# Reading a minibinder's interface with a YaeQ family protein

The starting design is a 68-residue minibinder that lays two helices and a short strand region against a largely β-sheet surface of its target, a YaeQ family protein.

Target sequence: MIQLYITIGVMALKATIFKADLQIADMDRHYYQEHALTLARHPSETDERMMVRLLAFARHASAALVFGKGLSDAEEPDLWAKDLTGAIDLWIEVGQPDEKRILKACGRAAQVVVYSYSSTSHIWWNQISSRVARARNLTVINIAAASSEALTGFAQRNMQLQCTIQDAQIWLSANGQTVEVEFSVSNS

Starting binder: MKKESSESSSEEREFLEQEAYGLMKQYAKLLRKGRKKGGIKVYTSEQQAEIQQVQKEAQEVMKLLREQ

Folding the sequences together gives this model.
């Protein structure tokens, strides 16, 4: 009995490990870096969501930006950057978090960015937008469904990726293919 | 002598940075071409070859910058 219960607990779902060599050429920020990334895809996370997390990394990359536990820990974002004192400069959420989670993040971090995606993102935004309207440090970005769906095609255990950014246009390239990412700021 | 070597290395880095930026501008210009299907860019064989060549050149310059 005890052994079976412990065995079932140990057989709890585990993250799948993905590796990405990501080259970033961000001409808008003058940021040119290569990153060797490890992404832990939570059992409830789709490849689409994982690729949006990777896109958010490329867009906001810095020496301080790291993946948080995200889906594995409600107290951590999908990505964050802290200063040397441990204060949170940037908190990034991926998906469709509720307004309570967004507002809590806005109280904890200097800047909060939400990357929403999929065909239901406009329904989600309509439901919460008035409730977060006063958050001055919040940016809500919507990735067009065709873009986030196309990014899924790049997902594999070992990825070689190039992200190019110019004049607010983002391209992600892999395996001779390029996705032109379309996005908009929902809370402008 | 040391200062001349240091200044020469700084000038070489600045030259490589300008070369890399120019290649990345050219690369972005090429990426803007072509049609979009779904989210995926579709290029002709000639466009794809040009993209690959500029990407290769940019990667070589970026490698030299990392070695500075």
């Amino acid at each position: 009995m005890i052994q079976l219960y412990i065995t079932i607990g140990v057989m709890a779902l585990k993250a799948t490990i993905f590796k990405a060599d990501l080259q970033i050429a961000d001409m808008d920020r003058h940021y040119y870096q290569e990153h060797a990334l490890t992404l832990a895809r939570h059992p409830s996370e789709t490849d689409e969501r994982m690729m949006v997390r990777l896109l958010a990394f490329a867009r906001h990359a810095s020496a301080a930006l790291v993946f948080g536990k995200g889906l594995s820990d409600a107290e951590e974002p999908d990505l964050w950057a802290k200063d040397l004192t441990g204060a949170i400069d940037l908190w990034i959420e991926v998906g469709q978090p509720d307004e309570k989670r967004i507002l809590k993040a806005c109280g904890r971090a200097a800047q909060v960015v939400v990357y929403s995606y999929s065909s239901t993102s406009h329904i989600w935004w309509n439901q919460i937008s008035s409730r977060v309207a006063r958050a001055r440090n919040l940016t809500v970005i919507n990735i067009a469904a065709a873009s986030s769906e196309a990014l899924t095609g790049f997902a594999q255990r070992n990825m070689q990726l190039q992200c190019t950014i110019q004049d607010a246009q983002i391209w992600l390239s892999a395996n001779g293919q390029t996705v032109e990412v379309e996005f908009s700021v929902s809370n402008s | 002598m040391k200062k001349e070597s240091s200044e020469s290395s700084s000038e070489e880095r600045e030259f490589l940075e300008q070369e890399a930026y120019g290649l990345m501008k050219q690369y972005a210009k090429l990426l803007r071409k072509g049609r979009k299907k779904g989210g995926i860019k579709v290029y002709t064989s000639e466009q794809q070859a040009e993209i690959q060549q500029v990407q290769k050149e940019a990667q070589e310059v970026m490698k030299l910058l990392r070695e500075q």

On the binder's first helix, Tyr21, Met24, Tyr27, Ala28 and Leu31 cover a stretch running from the target's Met27 to its Thr164 and Trp171, while Arg32 reaches target Gln166 and Asp167. Binder Gly39 and Lys41 make backbone hydrogen bonds to target Glu180 and Thr178, and Lys36 forms salt bridges nearby. The second helix meets the target's Gln162, Gln23 and Tyr32.

All structures and outcomes here are computed predictions, with no binding measured. Each mutant is built on the best design so far, the incumbent, and compared with it.

## A20I

Binder Ala20, in the first helix, has no consistent contact with the target. Replacing it with isoleucine is predicted to strengthen binding, and this mutant becomes the incumbent.

Ile20 rests against target Tyr32, probably because the longer hydrocarbon reaches a ring that a methyl group cannot. Elsewhere, binder Met24 picks up target Thr164 and binder Met62 picks up target Gln33, while binder Arg32 loses its hydrogen bond to the backbone of target Gln166.

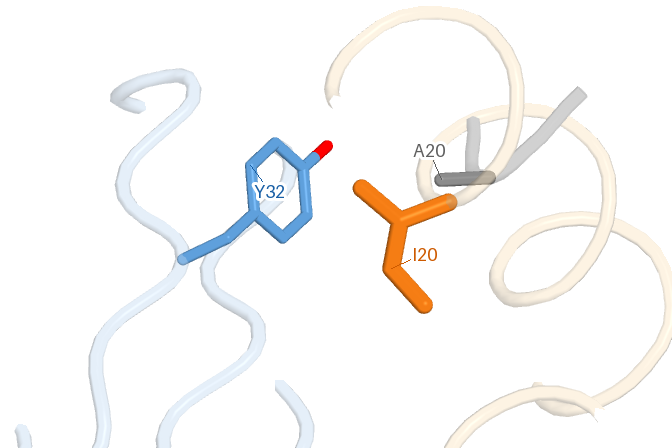
A20I beside target Tyr32, with the old side chain in gray, the new one in orange and target residues in blue. In every panel, a dashed line is a polar contact in that particular model; the text counts only contacts that most of the models share.

## M62Y

In the second helix, binder Met62 lies against target Gln23, Tyr32 and Gln33. With tyrosine here, the modelled interaction gets stronger, so the substitution is carried forward alongside A20I.

Tyr62 keeps those neighbors, adds target Glu34 and hydrogen-bonds to the backbone of target Ile24. Binder Arg13 and Glu17 also engage target Gln33 and Tyr32, respectively. A broad, rigid ring plausibly covers this patch better than flexible methionine, though this mutant alone cannot separate the ring's contribution from the hydroxyl's.

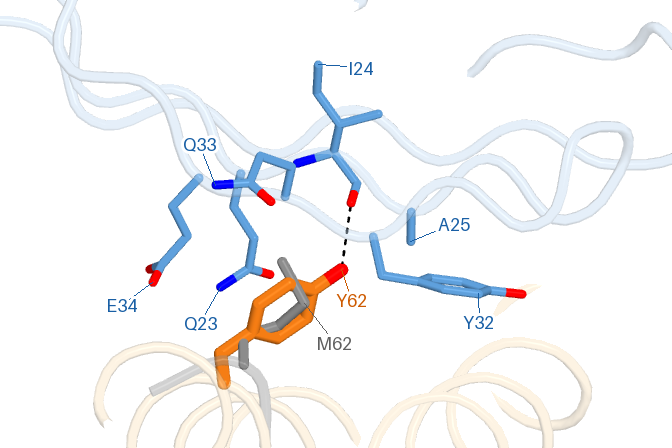
M62Y among target Gln23, Ile24, Tyr32, Gln33 and Glu34.

## K41L

Binder Lys41 pairs its backbone with target Thr178, leans on Thr178 and Glu180, and forms a salt bridge with the latter. Leucine leaves predicted affinity about the same, and the incumbent stays.

Leu41 retains the backbone bond and packing but has no charge to offer. Binder Gly39 also loses its backbone bond, and binder Lys36 some packing. The salt bridge appears dispensable, as solvent-exposed ion pairs often are.

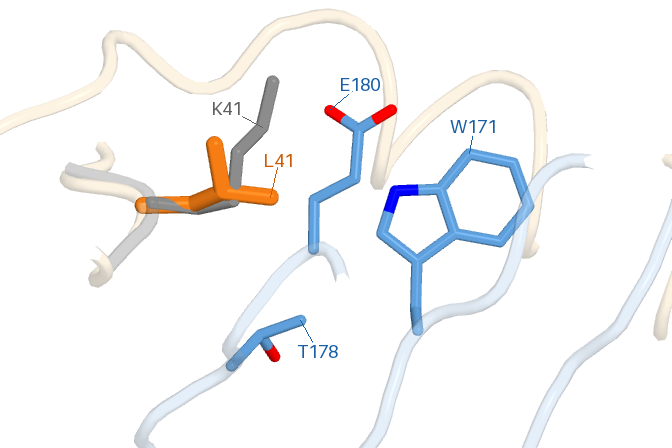
K41L with target Trp171, Thr178 and Glu180.

## G39A

Gly39, in a binder loop, hydrogen-bonds through its backbone to target Glu180. An alanine here makes no appreciable difference to predicted binding and is not kept.

The backbone bond survives, and the new methyl touches target Ala146 and Ser147, while binder Lys36 stops packing against target Glu182. There seems to be room for a methyl, but little reward for it.

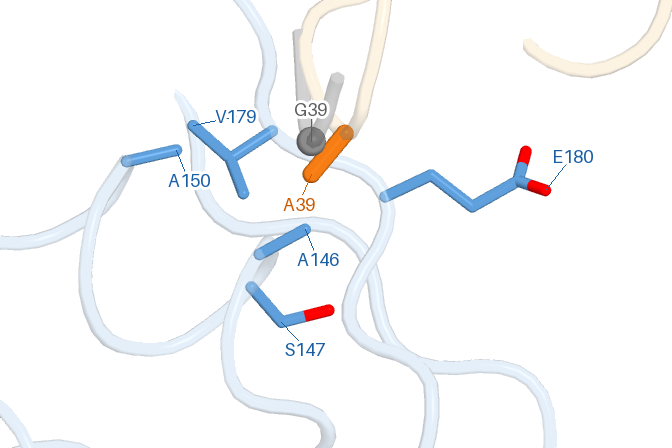
G39A near target Ala146, Ser147 and Glu180.

## Q55H

Binder Gln55, in the second helix, hydrogen-bonds to target Gln162. The histidine mutant is predicted to bind about as well as the incumbent, which stands.

His55 only grazes that glutamine, suggesting that the original hydrogen bond contributes little.

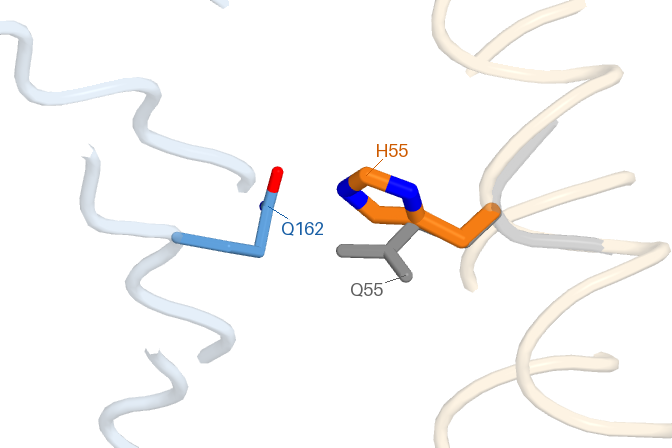
Q55H opposite target Gln162.

## I40V

Ile40 sits on a binder strand, just brushing target Ala150, Thr178 and Val179. Shortening it to valine leaves the modelled interaction unchanged, so isoleucine remains.

Val40 brushes the same residues. Both side chains are β-branched and suit a strand, and the missing carbon was probably burying little target surface.

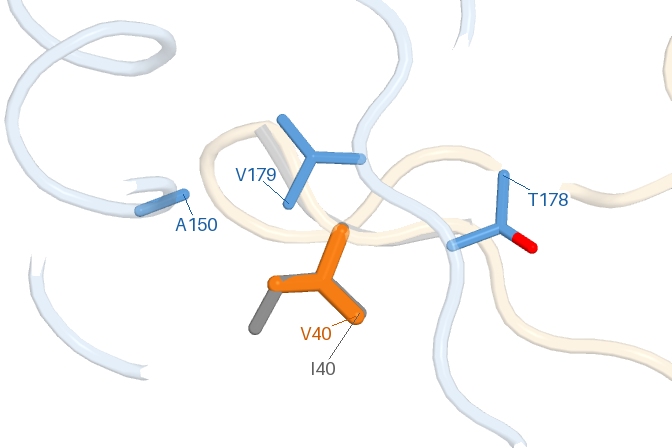
I40V near target Ala150, Thr178 and Val179.

## K25Q

Binder Lys25, on the first helix, makes only glancing contact with target Met27 and Gln166. Predicted affinity holds steady with glutamine, and the substitution is dropped.

Gln25 is equally peripheral, and neither neighbor is charged, which may explain why the lysine is not missed. Farther away, binder Arg66 gains packing against target Glu34.

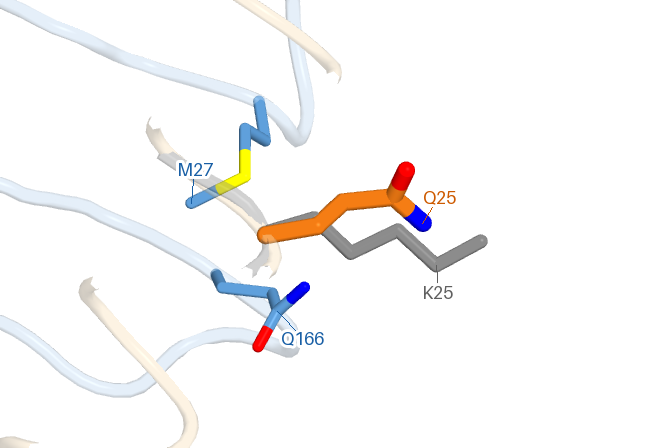
K25Q near target Met27 and Gln166.

## Q55F

This substitution puts phenylalanine in place of binder Gln55, the hydrogen-bond partner of target Gln162. Predicted affinity is far lower, and the mutant is discarded.

The complex can no longer be modelled with confidence, so there are no new contacts to trust. Since the smaller, polar histidine ring is tolerated, a bulky nonpolar ring may simply not fit these polar surroundings, but that remains a guess.

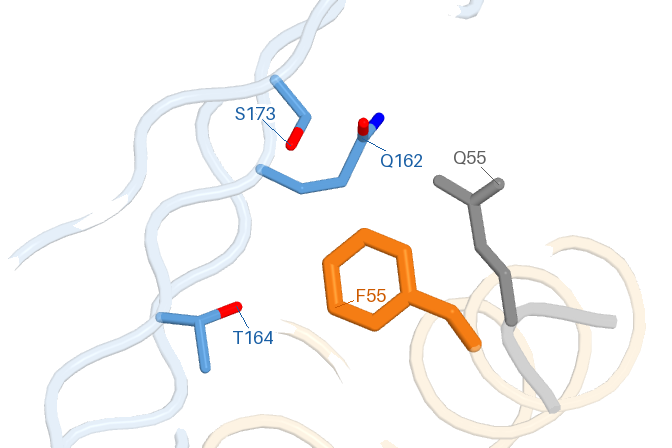
Q55F laid onto the incumbent's pose, with target Gln162, Thr164 and Ser173.

## Y62F

Binder Tyr62 contacts target Gln23, Tyr32, Gln33 and Glu34 and hydrogen-bonds to the backbone of target Ile24. Removing its hydroxyl neither strengthens nor weakens predicted binding, and tyrosine is retained.

Phe62 loses the hydrogen bond and the Gln33 contact but keeps the rest. This points to the aromatic ring as the main source of the earlier gain over methionine.

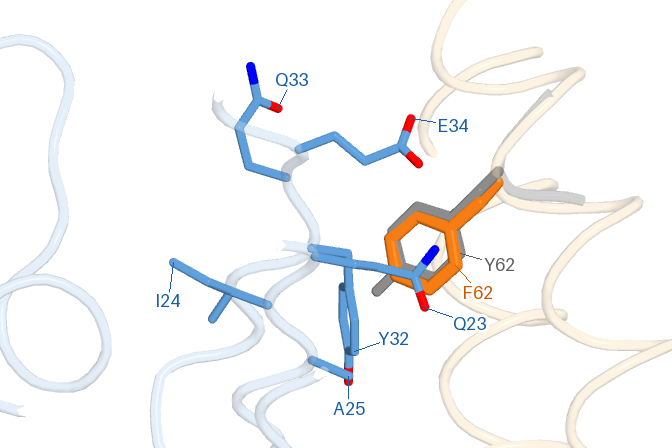
Y62F among target Gln23, Ile24, Tyr32, Gln33 and Glu34.

## E4P

Binder Glu4, near the start of the first helix, has no lasting contact with the target. With proline, the modelled interaction is much as before, and the incumbent is unchanged.

Pro4 is also clear of the interface. Any disturbance to the helix is presumably too remote to matter.

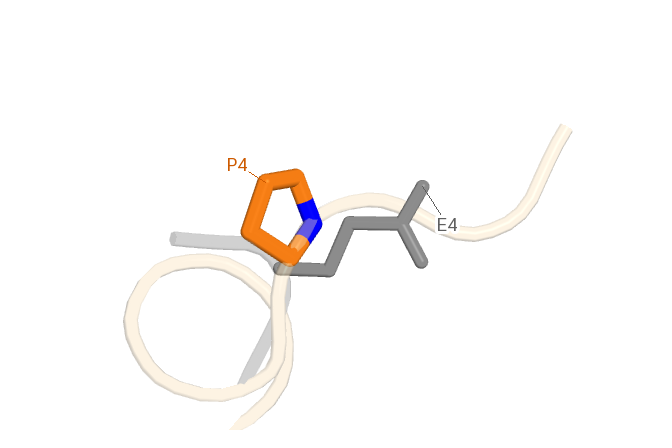
E4P, with no target residue close enough to draw.

## Q48E

Gln48, in the binder's second helix, barely reaches target Gly176. Glutamate has no real effect on predicted affinity and is not adopted.

Glu48 makes no stable target contact, so its charge probably faces solvent. Binder Arg66 again gains packing on target Glu34, without evident benefit.

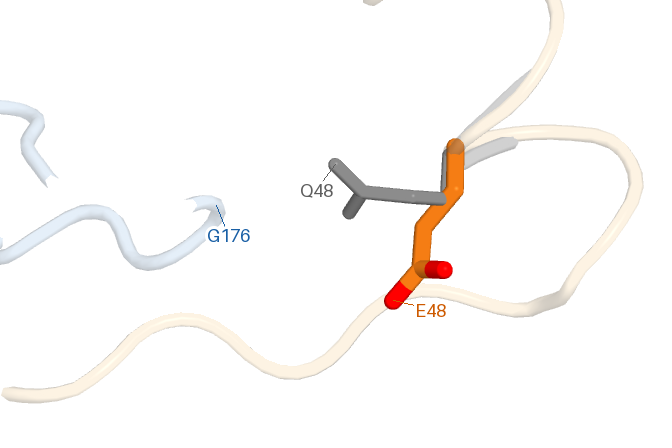
Q48E near target Gly176.

## R66G

Near the end of the second helix, binder Arg66 forms a salt bridge with target Glu34. Cutting it back to glycine leaves predicted binding level with the incumbent, which keeps its place.

Gly66 has no steady partner on the target. As with K41L, an ion pair disappears at no apparent cost, perhaps because water competes well for charges at the rim.

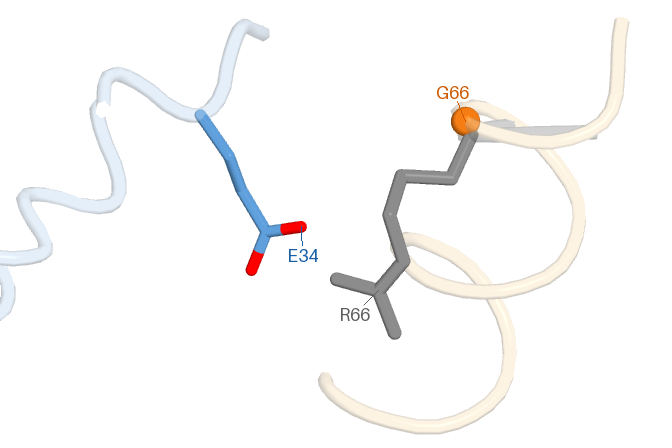
R66G beside target Glu34.

## Q55S

Here serine replaces binder Gln55, which hydrogen-bonds to target Gln162. Predicted affinity is essentially unchanged, so glutamine stays.

Ser55 makes no persistent contact with the target. Taken with histidine, this suggests that the trouble with phenylalanine comes from what it adds, rather than from the lost hydrogen bond.

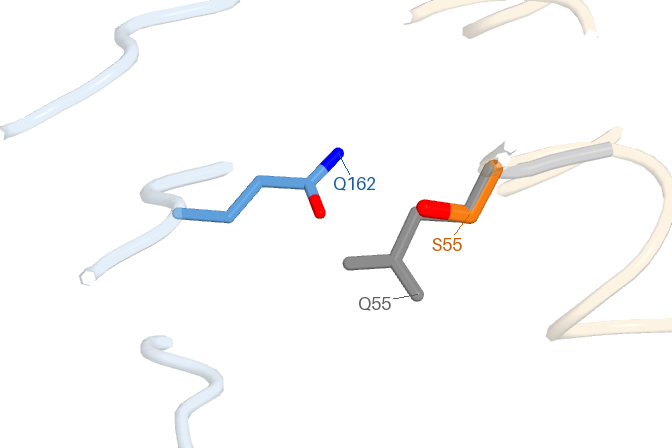
Q55S opposite target Gln162.

## Y21F

In the incumbent's first helix, Tyr21 lies against target Met27 and Tyr32. The phenylalanine mutant shows a comparable modelled interaction and is set aside.

Phe21 touches the same residues, so the ring seems sufficient for packing against the methionine and the neighboring aromatic.

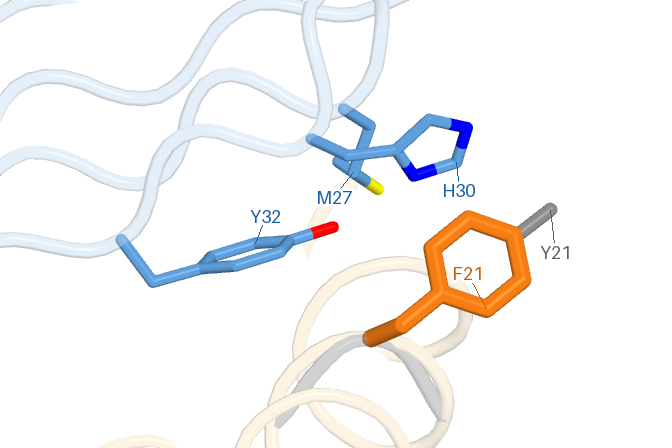
Y21F with target Met27, His30 and Tyr32.

## I20V

Binder Ile20 rests on target Tyr32. Trimming it to valine is predicted to leave binding about where it is, and isoleucine is kept.

Val20 still reaches the ring. A branched hydrocarbon larger than alanine appears to be enough, with isoleucine's extra carbon optional.

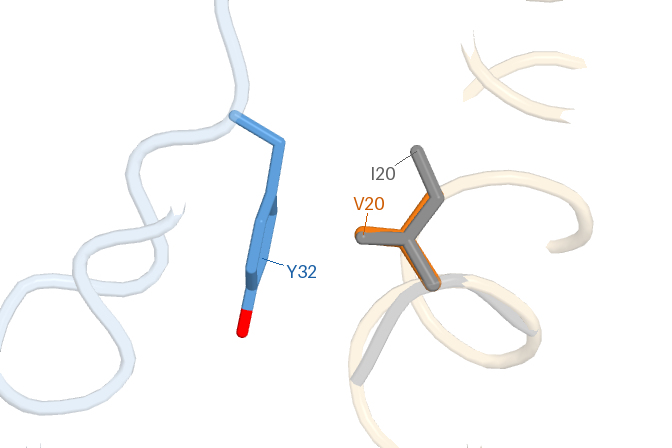
I20V against target Tyr32.

## Y43T

Tyr43, in a binder loop, only skims target Thr178. Threonine at this position is predicted to weaken binding and is rejected.

Thr43 has no regular target contact. Meanwhile, binder Leu31 trades target Thr164 for Thr178, and binder Tyr27 gains a hydrogen bond to target Ser173. These contacts do not clearly explain the loss. The tyrosine may support the binder's own fold and so help position the first helix.

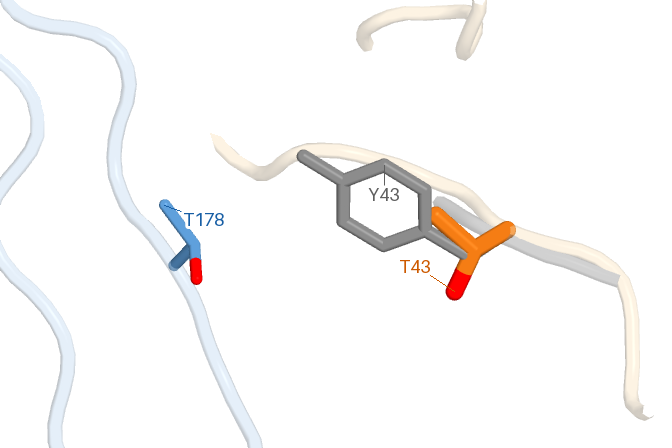
Y43T near target Thr178.

## I20P

Proline replaces binder Ile20, which sits within the first helix and packs against target Tyr32. The modelled interaction gets weaker, and the incumbent stands.

Pro20 has no steady hold on the target, and along the same helix Arg13, Glu17 and Tyr21 lose contacts with target Gln33, Tyr32 and Met27, respectively. Binder Tyr62 and Arg32 gain contacts, but these do not compensate. Proline lacks the backbone NH that a helix needs, so it probably distorts this binding segment as well as giving up the packing that isoleucine and valine provide.

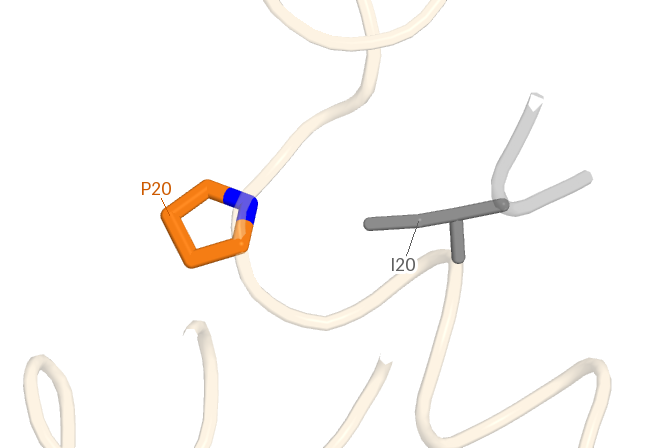
I20P, with the incumbent laid onto the new pose and no target residue close enough to draw.

## What this target wants from a binder

The best design overall is A20I+M62Y, with a confidently modelled interface and higher predicted affinity than the starting binder.

Final binder: MKKESSESSSEEREFLEQEIYGLMKQYAKLLRKGRKKGGIKVYTSEQQAEIQQVQKEAQEVYKLLREQ

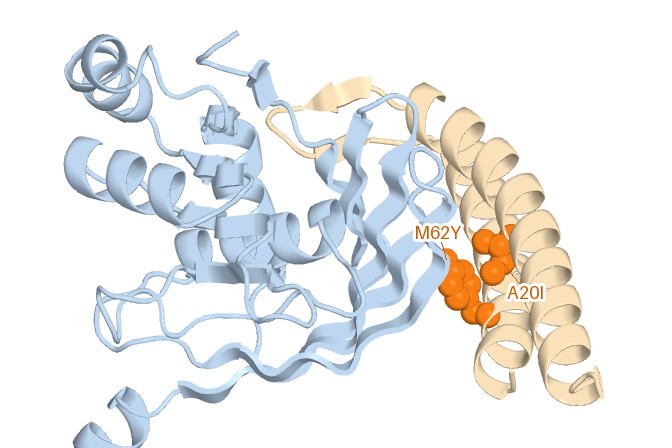
The whole final complex, with the target in pale blue, the binder in pale orange and the substituted side chains Ile20 and Tyr62 as orange spheres.

Above all, the predictions favor nonpolar packing around target Tyr32. That means a branched aliphatic side chain, isoleucine or valine, at binder position 20 and an aromatic ring at 62. Tyrosine and phenylalanine serve equally at both 62 and 21.

Binder Met24, Tyr27, Ala28, Leu31 and Arg32 carry the interface across target Met27, Thr164, Gln166 and Trp171. None was substituted, so their nonpolar packing and the arginine's polar bonds are sensible defaults rather than tested requirements. The backbone pairing of binder residue 41 with target Thr178 persists with either lysine or leucine.

The salt bridges from binder positions 41 and 66 and the hydrogen bond from 55 each look expendable, and position 55 accepts glutamine, histidine or serine. The predictions argue against phenylalanine there, against proline at 20, and against swapping binder Tyr43 for threonine, even though that tyrosine hardly meets the target.